# Minibinder design against a DUF3168 domain-containing protein from Hyphomicrobiales

Target sequence: MAEPSLALQGAILSTIKNHTAAGANVFDKVTPNVFPRIQIGNGQTIPNDATCVDGFDVFFQIDVYSNLDGYPQAKAIAGEIHGLLHKKPLAVSGFNLVDLYLAGAVFTRETDDTISRARIMVEAQLEAL

Starting binder, 65 residues: EEWVIIEFDEDDPDYIEVWFRPESRSMKKLRKLLKKYSLKEIIKMLAQAPPGFTFLEFLEELEKQ

The two are predicted to dock like this:
């Protein structure tokens, strides 16, 4: 069956890589402990035929990690991601991207306020070509 | 379409800031959970969720409780 999440995550990674202050530090698996970095989470796909023939809703997270003081760097990178993705057209192999929507972000501090994380919640709507 | 921003910064050792859009599908589901949990509780639980969980999967798990 057609499954859009892998193609969507690839398009998003390509769109973000080298276009934010995180530079090339964009990962889909947590491996390097580098800062700043962006991690693209796995998606959850739900069929949505009510809006589109062979439509899909995809929900996923993008995490930004910063080791600078407070939230300013994490917020700046989240803003760059927002400008690159929110309601933007992206080429997604095998699918028509109907909508890409940034629903929210949660900023938290980890381990004695040395690391800040922005957890960006993303919603997408696609249909099979 | 503007962010709603909530800060938990006054005398809060866990200081959390949230940006959200109320019209999103994820946030509509979150509103239903406010009958069981406070917003701060939901946000703290989301922040602690493992990387393999999506926001929607997390909310679905909370609905079962």
């Amino acid at each position: 069956m057609a499954e859009p999440s892998l193609a969507l995550q690839g398009a998003i990674l390509s769109t973000i890589k080298n276009h934010t202050a995180a530079g090339a530090n964009v990962f889909d698996k947590v491996t390097p402990n580098v800062f700043p970095r962006i991690q693209i989470g796995n998606g959850q796909t739900i069929p949505n035929d009510a809006t589109c023939v062979d439509g899909f809703d995809v929900f996923f997270q993008i995490d930004v990690y910063s080791n600078l003081d407070g939230y300013p760097q994490a917020k700046a990178i989240a803003g760059e991601i927002h400008g690159l993705l929110h309601k933007k057209p992206l080429a997604v192999s095998g699918f028509n991207l109907v909508d890409l929507y940034l629903a929210g972000a949660v900023f938290t501090r980890e381990t004695d306020d040395t690391i800040s994380r922005a957890r960006i919640m993303v919603e997408a709507q696609l249909e099979a070509l | 379409e503007e962010w709603v921003i909530i800060e938990f910064d006054e005398d809060d050792p866990d200081y959390i800031e949230v940006w959200f859009r109320p019209e999103s599908r994820s946030m509509k589901k979150l509103r239903k959970l406010l009958k069981k949990y406070s917003l701060k509780e939901i946000i703290k639980m989301l922040a602690q969720a493992p990387p393999g969980f999506t926001f929607l999967e997390f909310l679905e798990e909370l609905e079962k409780q």

The site spans the face and edge of a β-sheet in the target. The binder's second strand pairs with the edge at target Ala103, Ala105 and Phe107, beside helical Tyr71, Lys75 and His82. The binder's helices and loops cover the face, including target Gln44, Phe59, Arg119 and Met121. All structures and binding effects here come from computation rather than experiment. Each step mutates the working design, the best one so far.

Step 1. Ser24→Gln, Met27→Phe and Phe55→Arg are together predicted to be severely damaging. In the working design, Ser24 sits against target Tyr101 and Ala103, while Met27 and Phe55 cover target Met121. The variant cannot be placed reliably. Putting a charge on that nonpolar patch is a plausible cause, though the two bulkier substitutions may also crowd it.

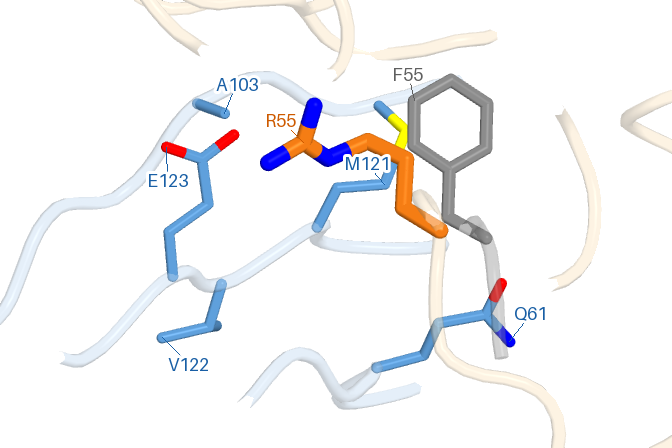
Phe55→Arg laid onto the earlier pose near target Gln61 and Met121, with the old side chain gray, the new one orange and target residues blue. Each close-up shows one of several predicted models, with close polar atoms joined by dashes; the text counts only contacts that most of the models share.

Step 2. With Thr54→Pro and Leu56→Phe, the modelled interface improves, and both are carried forward. Pro54, in the loop before the third helix, gives up threonine's hydrogen bond to target Gln44 but still rests against it. Phe56 keeps leucine's contact with target Phe59 and trades Gln44 for Ile46, nonpolar company that should suit an aromatic ring.

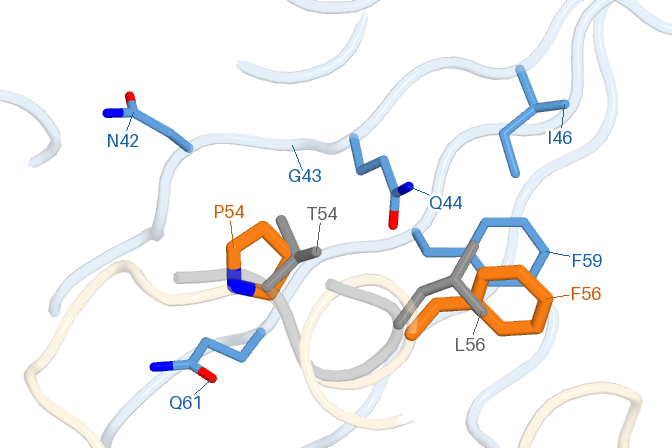
Thr54→Pro and Leu56→Phe with target Gln44, Ile46 and Phe59.

Step 3. The variant carrying Trp3→Lys and Phe20→Thr ranks far lower. Trp3 normally lies over target His82, Ala103 and Gly104, whereas Phe20, on the pairing strand, only grazes the target. No dependable binding geometry emerges. Losing two large rings may both uncover the sheet edge and loosen the binder's own fold.

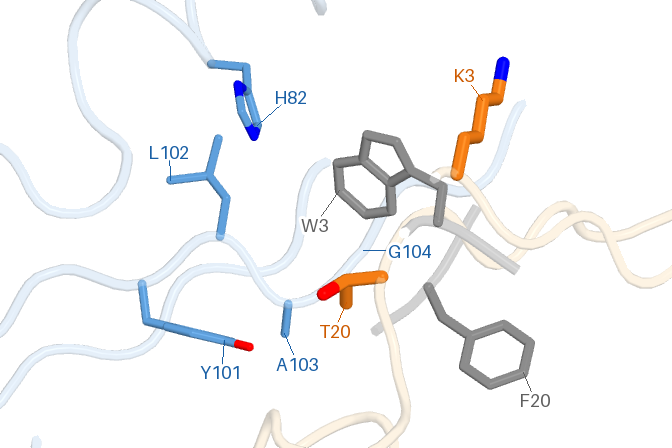
Phe20→Thr and Trp3→Lys superposed on the earlier pose, beside target His82, Ala103 and Gly104.

Step 4. Pro50→Asp and Pro51→Asp are predicted to be tolerated, without a gain, and are not kept. Both loop prolines only brush the target. Asp50 finds no lasting partner, while Asp51 forms a salt bridge with target Arg117. Nearby backbone hydrogen bonds to target Arg117 and Arg119 disappear, perhaps cancelling the benefit.

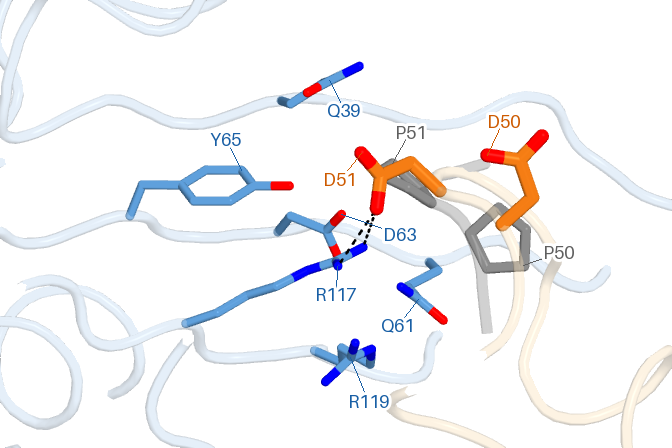
Pro51→Asp and Pro50→Asp near target Arg117 and Arg119.

Step 5. After Arg25→Glu and Pro51→Phe, predicted binding is much weaker. Arg25, in the first helix, ordinarily forms a salt bridge with target Asp57 and lies along Phe59 and Glu123; Pro51 makes little contact. The variant's placement is uncertain, but a glutamate between two target acids would probably be repelled.

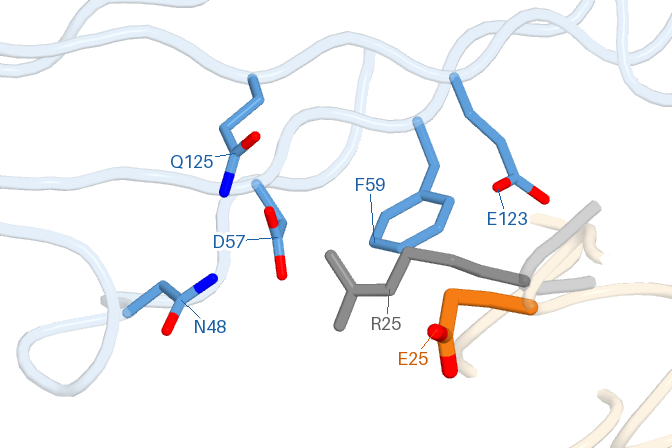
Arg25→Glu with target Asp57, Phe59 and Glu123.

Step 6. Tyr15→Gly with Pro54→Thr leaves the ranking about level, so the working design stays. Gly15 retains the hydrogen bond to target Tyr71, which uses the binder's backbone and needs no ring. Thr54 only skims target Gln44, and binder Asp14 gains a salt bridge to target Arg109. The harmless reversion hints that Phe56 mattered more in step 2, although the other changes could mask a loss.

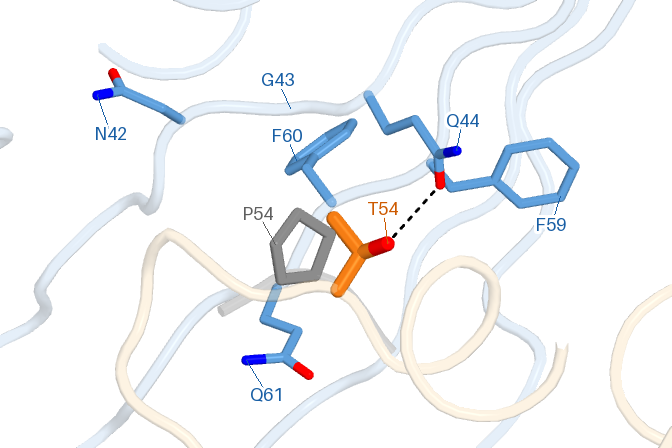
Pro54→Thr near target Gln44, Phe59 and Gln61.

Step 7. Asp14→Gly and Ala49→Glu are predicted to be advantageous and enter the working design. Position 14 has no persistent target contact before or after. Glu49 loses alanine's backbone hydrogen bond to target Arg119 and only brushes Arg117. Elsewhere, binder Gly52 gains a backbone hydrogen bond to target Asp63, and Leu46 swaps its hydrogen bond to target Arg119 for packing. The loop may settle better, but the mutated residues' own contacts do not explain the gain.

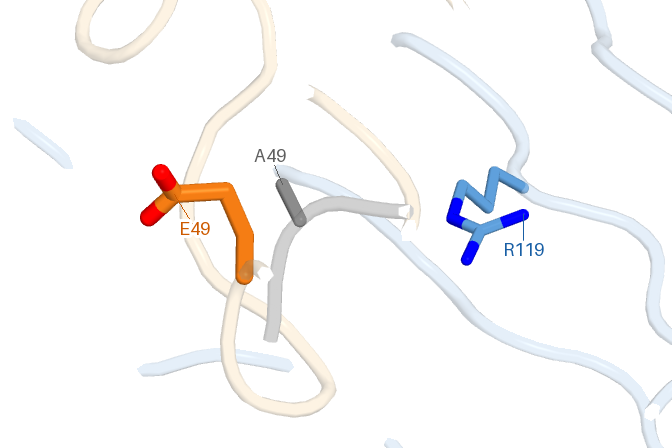
Ala49→Glu beside target Arg119.

Step 8. Under Arg21→Glu and Phe56→His, the modelled interface deteriorates sharply. Arg21, on the pairing strand, had hydrogen-bonded to target His82 and the Leu102 backbone while lying against His86 and Tyr101. Phe56 had covered target Ile46 and Phe59. The variant has no trustworthy docked arrangement. Glutamate lacks arginine's reach and hydrogen-bond donors, and histidine is more polar than phenylalanine, so either could be responsible.

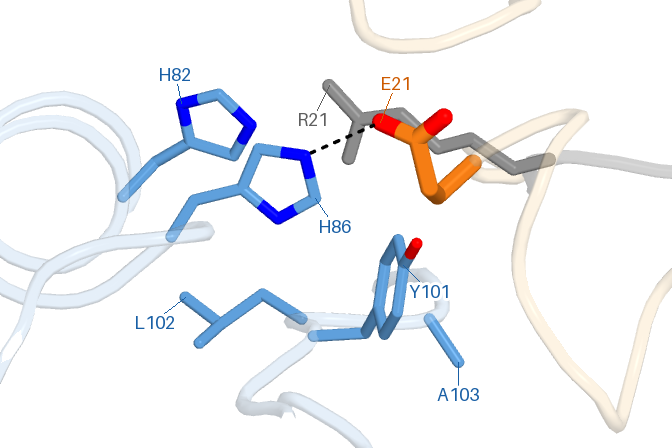
Arg21→Glu with target His82, His86, Tyr101 and Leu102.

Step 9. Combining Tyr15→Pro with Phe53→Lys ranks higher, and the pair is retained. Pro15 sheds tyrosine's packing against target Tyr71 but preserves the backbone hydrogen bond. Loop position 53 only grazes target Gln61 with either side chain. Binder Pro13 now reaches target Arg109 and Glu110, suggesting that the new proline may reshape the start of the strand.

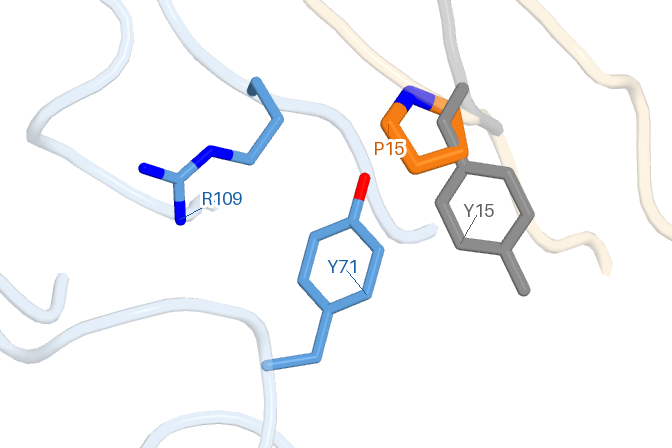
Tyr15→Pro near target Tyr71 and Arg109.

Step 10. Predicted binding is stronger with Glu2→Lys, Pro13→Leu and Glu49→Ala, which all carry forward. Positions 2 and 49 have no stable target partner in either form. Leu13 exchanges proline's packing at target Arg109 and Glu110 for packing at Thr108 and a backbone-to-backbone hydrogen bond with Arg109. Leucine has the backbone NH that proline lacks, so longer strand pairing is a likely explanation, though it is not tested alone.

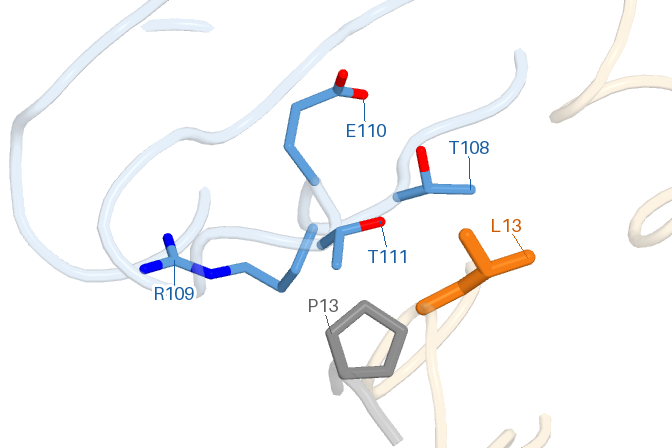
Pro13→Leu with target Thr108, Arg109 and Glu110.

Step 11. Trp3→Tyr and Leu46→Phe are predicted to be damaging and are dropped. Tyr3 loses tryptophan's contact with target Ala103 but hydrogen-bonds to His82, His86 and the Leu102 backbone. Meanwhile binder Arg21 loses its own bonds to target His82 and Leu102, as though the tyrosine competes for them. Phe46, in the second helix, keeps contact with target Arg119 and adds Val106, without a net benefit for the pair.

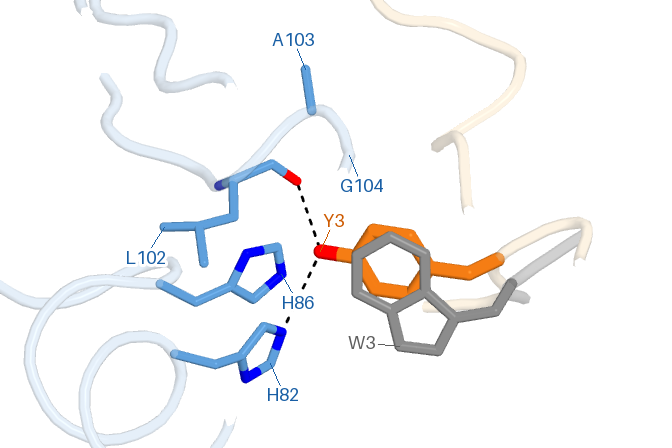
Trp3→Tyr with target His82, His86 and Leu102.

Step 12. Leu13→Val plus Glu23→Asp ranks far below the working design. Val13 holds neither the packing against target Thr108 nor the backbone bond to Arg109. In the loop after the strand, Asp23 loses glutamate's hydrogen bond to target Tyr101. Both side chains are shorter, so similar chemistry may be insufficient without the reach.

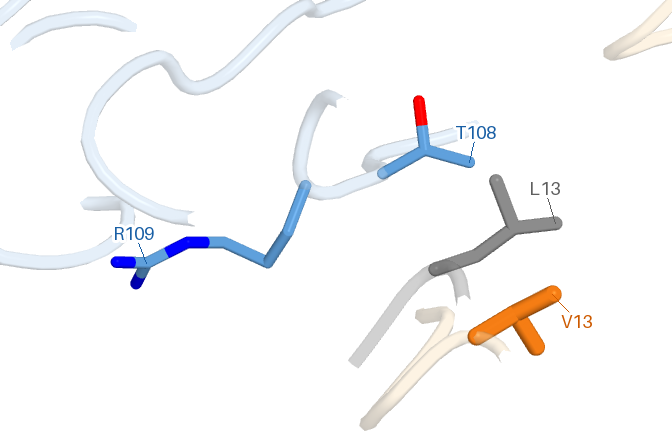
Leu13→Val beside target Thr108 and Arg109.

Step 13. With Arg21→Lys and Glu23→Arg, predicted binding becomes much weaker. Lys21 still hydrogen-bonds to target His82 and pairs with Ala103, but misses arginine's bond to the Leu102 backbone. Arg23 lets go of target Tyr101. Lysine's single amine seems a poor stand-in for the branched guanidinium, although the charge reversal at 23 may matter as much.

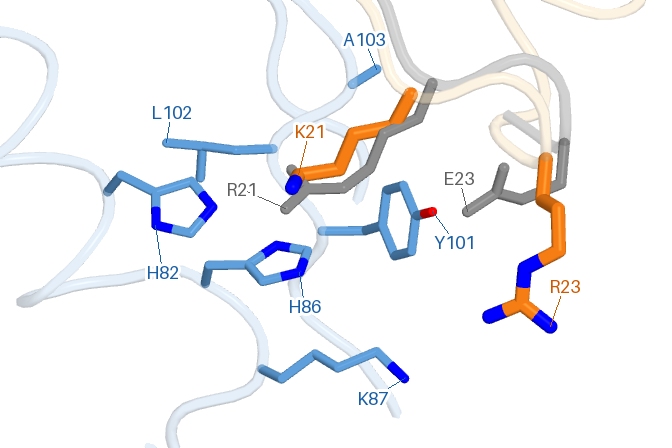
Arg21→Lys and Glu23→Arg near target His82, Tyr101 and Leu102.

Step 14. Trp3→Tyr, Arg25→Pro and Leu46→Phe make the modelled interface deteriorate badly. Tyr3 now contacts only target His86, and Phe46 lies against target Arg119 and Met121. Pro25 still touches target Phe59 but loses the Asp57 salt bridge and the backbone bond to Glu123. Binder Glu17 also unpairs from target Phe107. Only Pro25 distinguishes this variant from step 11, so the deeper drop points to that mutation.

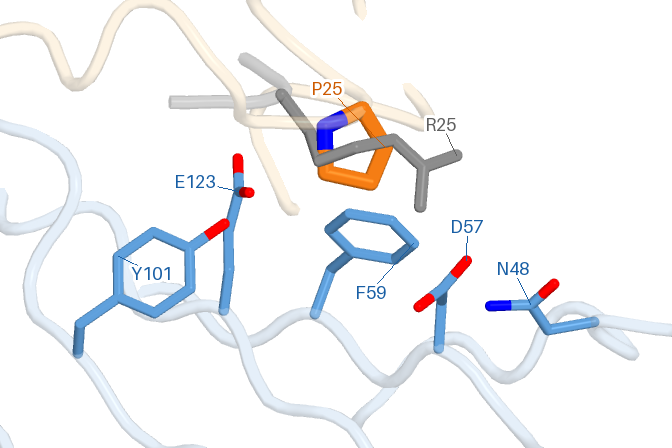
Arg25→Pro with target Asp57, Phe59 and Glu123.

Step 15. The Phe20→Leu and Pro54→Met variant ranks much lower. Leu20 reaches target Met121, and Met54 adds target Gly43 and Gln61 to proline's contacts with Gln44, Phe59 and Phe60. However, binder Leu13 leaves target Thr108 and Arg109, and binder Ile43 leaves target Val106. The new local packing may come at the cost of shifting the whole binder.

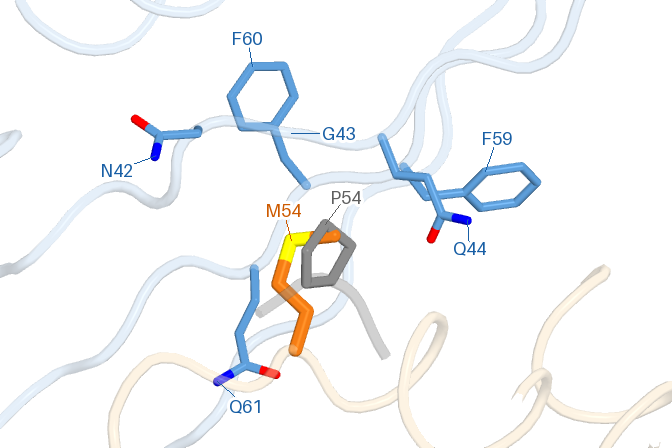
Pro54→Met with target Gly43, Gln44, Phe59, Phe60 and Gln61.

Step 16. Arg25→Tyr and Pro51→Ala are predicted to be highly damaging. Tyr25 preserves packing on target Phe59 and the backbone bond to Glu123, but cannot form the salt bridge with Asp57. Ala51, like proline, is only marginally in contact, and binder Leu13 and Gly52 lose their backbone bonds to the target. As with glutamate and proline at 25, the missing positive charge is a likely factor.

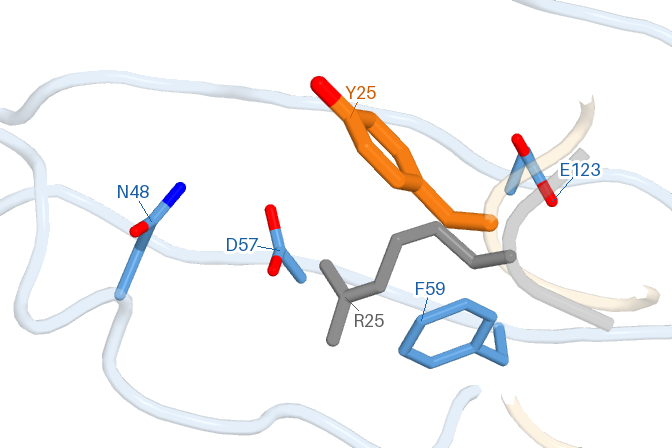
Arg25→Tyr with target Asp57, Phe59 and Glu123.

Step 17. Glu17→Asp and Glu57→Leu leave predicted binding far weaker. Asp17 keeps the salt bridge to target Lys75 and the pairing with Phe107. Leu57, in the third helix, loses a backbone hydrogen bond to target Gln44 and gains packing on Phe59. These modest changes hardly explain the drop, though binder Leu13 and Gly52 again lose their backbone bonds to the target.

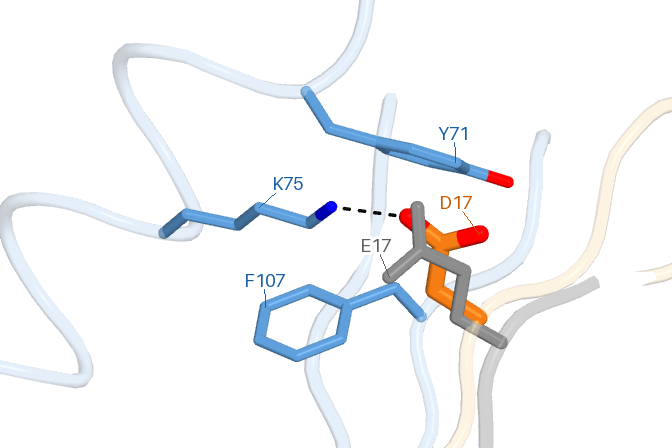
Glu17→Asp with target Tyr71, Lys75 and Phe107.

The best design overall comes from step 10. It ranks far higher than the start and has a confidently predicted interface. It carries Glu2→Lys, Pro13→Leu, Asp14→Gly, Tyr15→Pro, Phe53→Lys, Thr54→Pro and Leu56→Phe, with position 49 back at alanine.

Final binder: EKWVIIEFDEDDLGPIEVWFRPESRSMKKLRKLLKKYSLKEIIKMLAQAPPGKPFFEFLEELEKQ

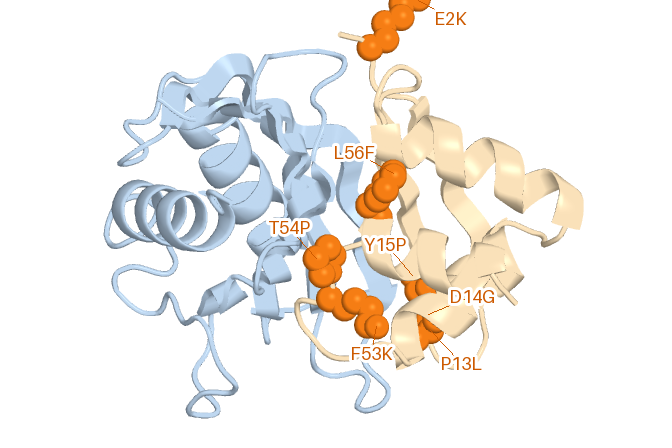
The whole final complex, with the target pale blue, the binder pale orange and side chains that differ from the start as orange spheres.

The predictions favor a binder strand paired along target Ala103, Ala105, Phe107 and Arg109. On that strand, they favor Leu13 against target Thr108, Glu17 facing Lys75, and Arg21 reaching His82 and the Leu102 backbone. Around it, Trp3 supplies a broad ring over target Gly104, Glu23 reaches target Tyr101, and Arg25 supplies a positive charge for target Asp57. The sheet face suits aromatic side chains, with Phe55 on target Met121 and Phe56 on target Ile46 and Phe59. Binder positions 15 and 49 to 51 appear more forgiving.

Most of these preferences rest on combined mutations. With that caution, the predictions argue against replacing either arginine, shortening side chains at 13, 17 or 23, putting polar residues at 55 or 56, and adding local contacts at the expense of the strand pairing.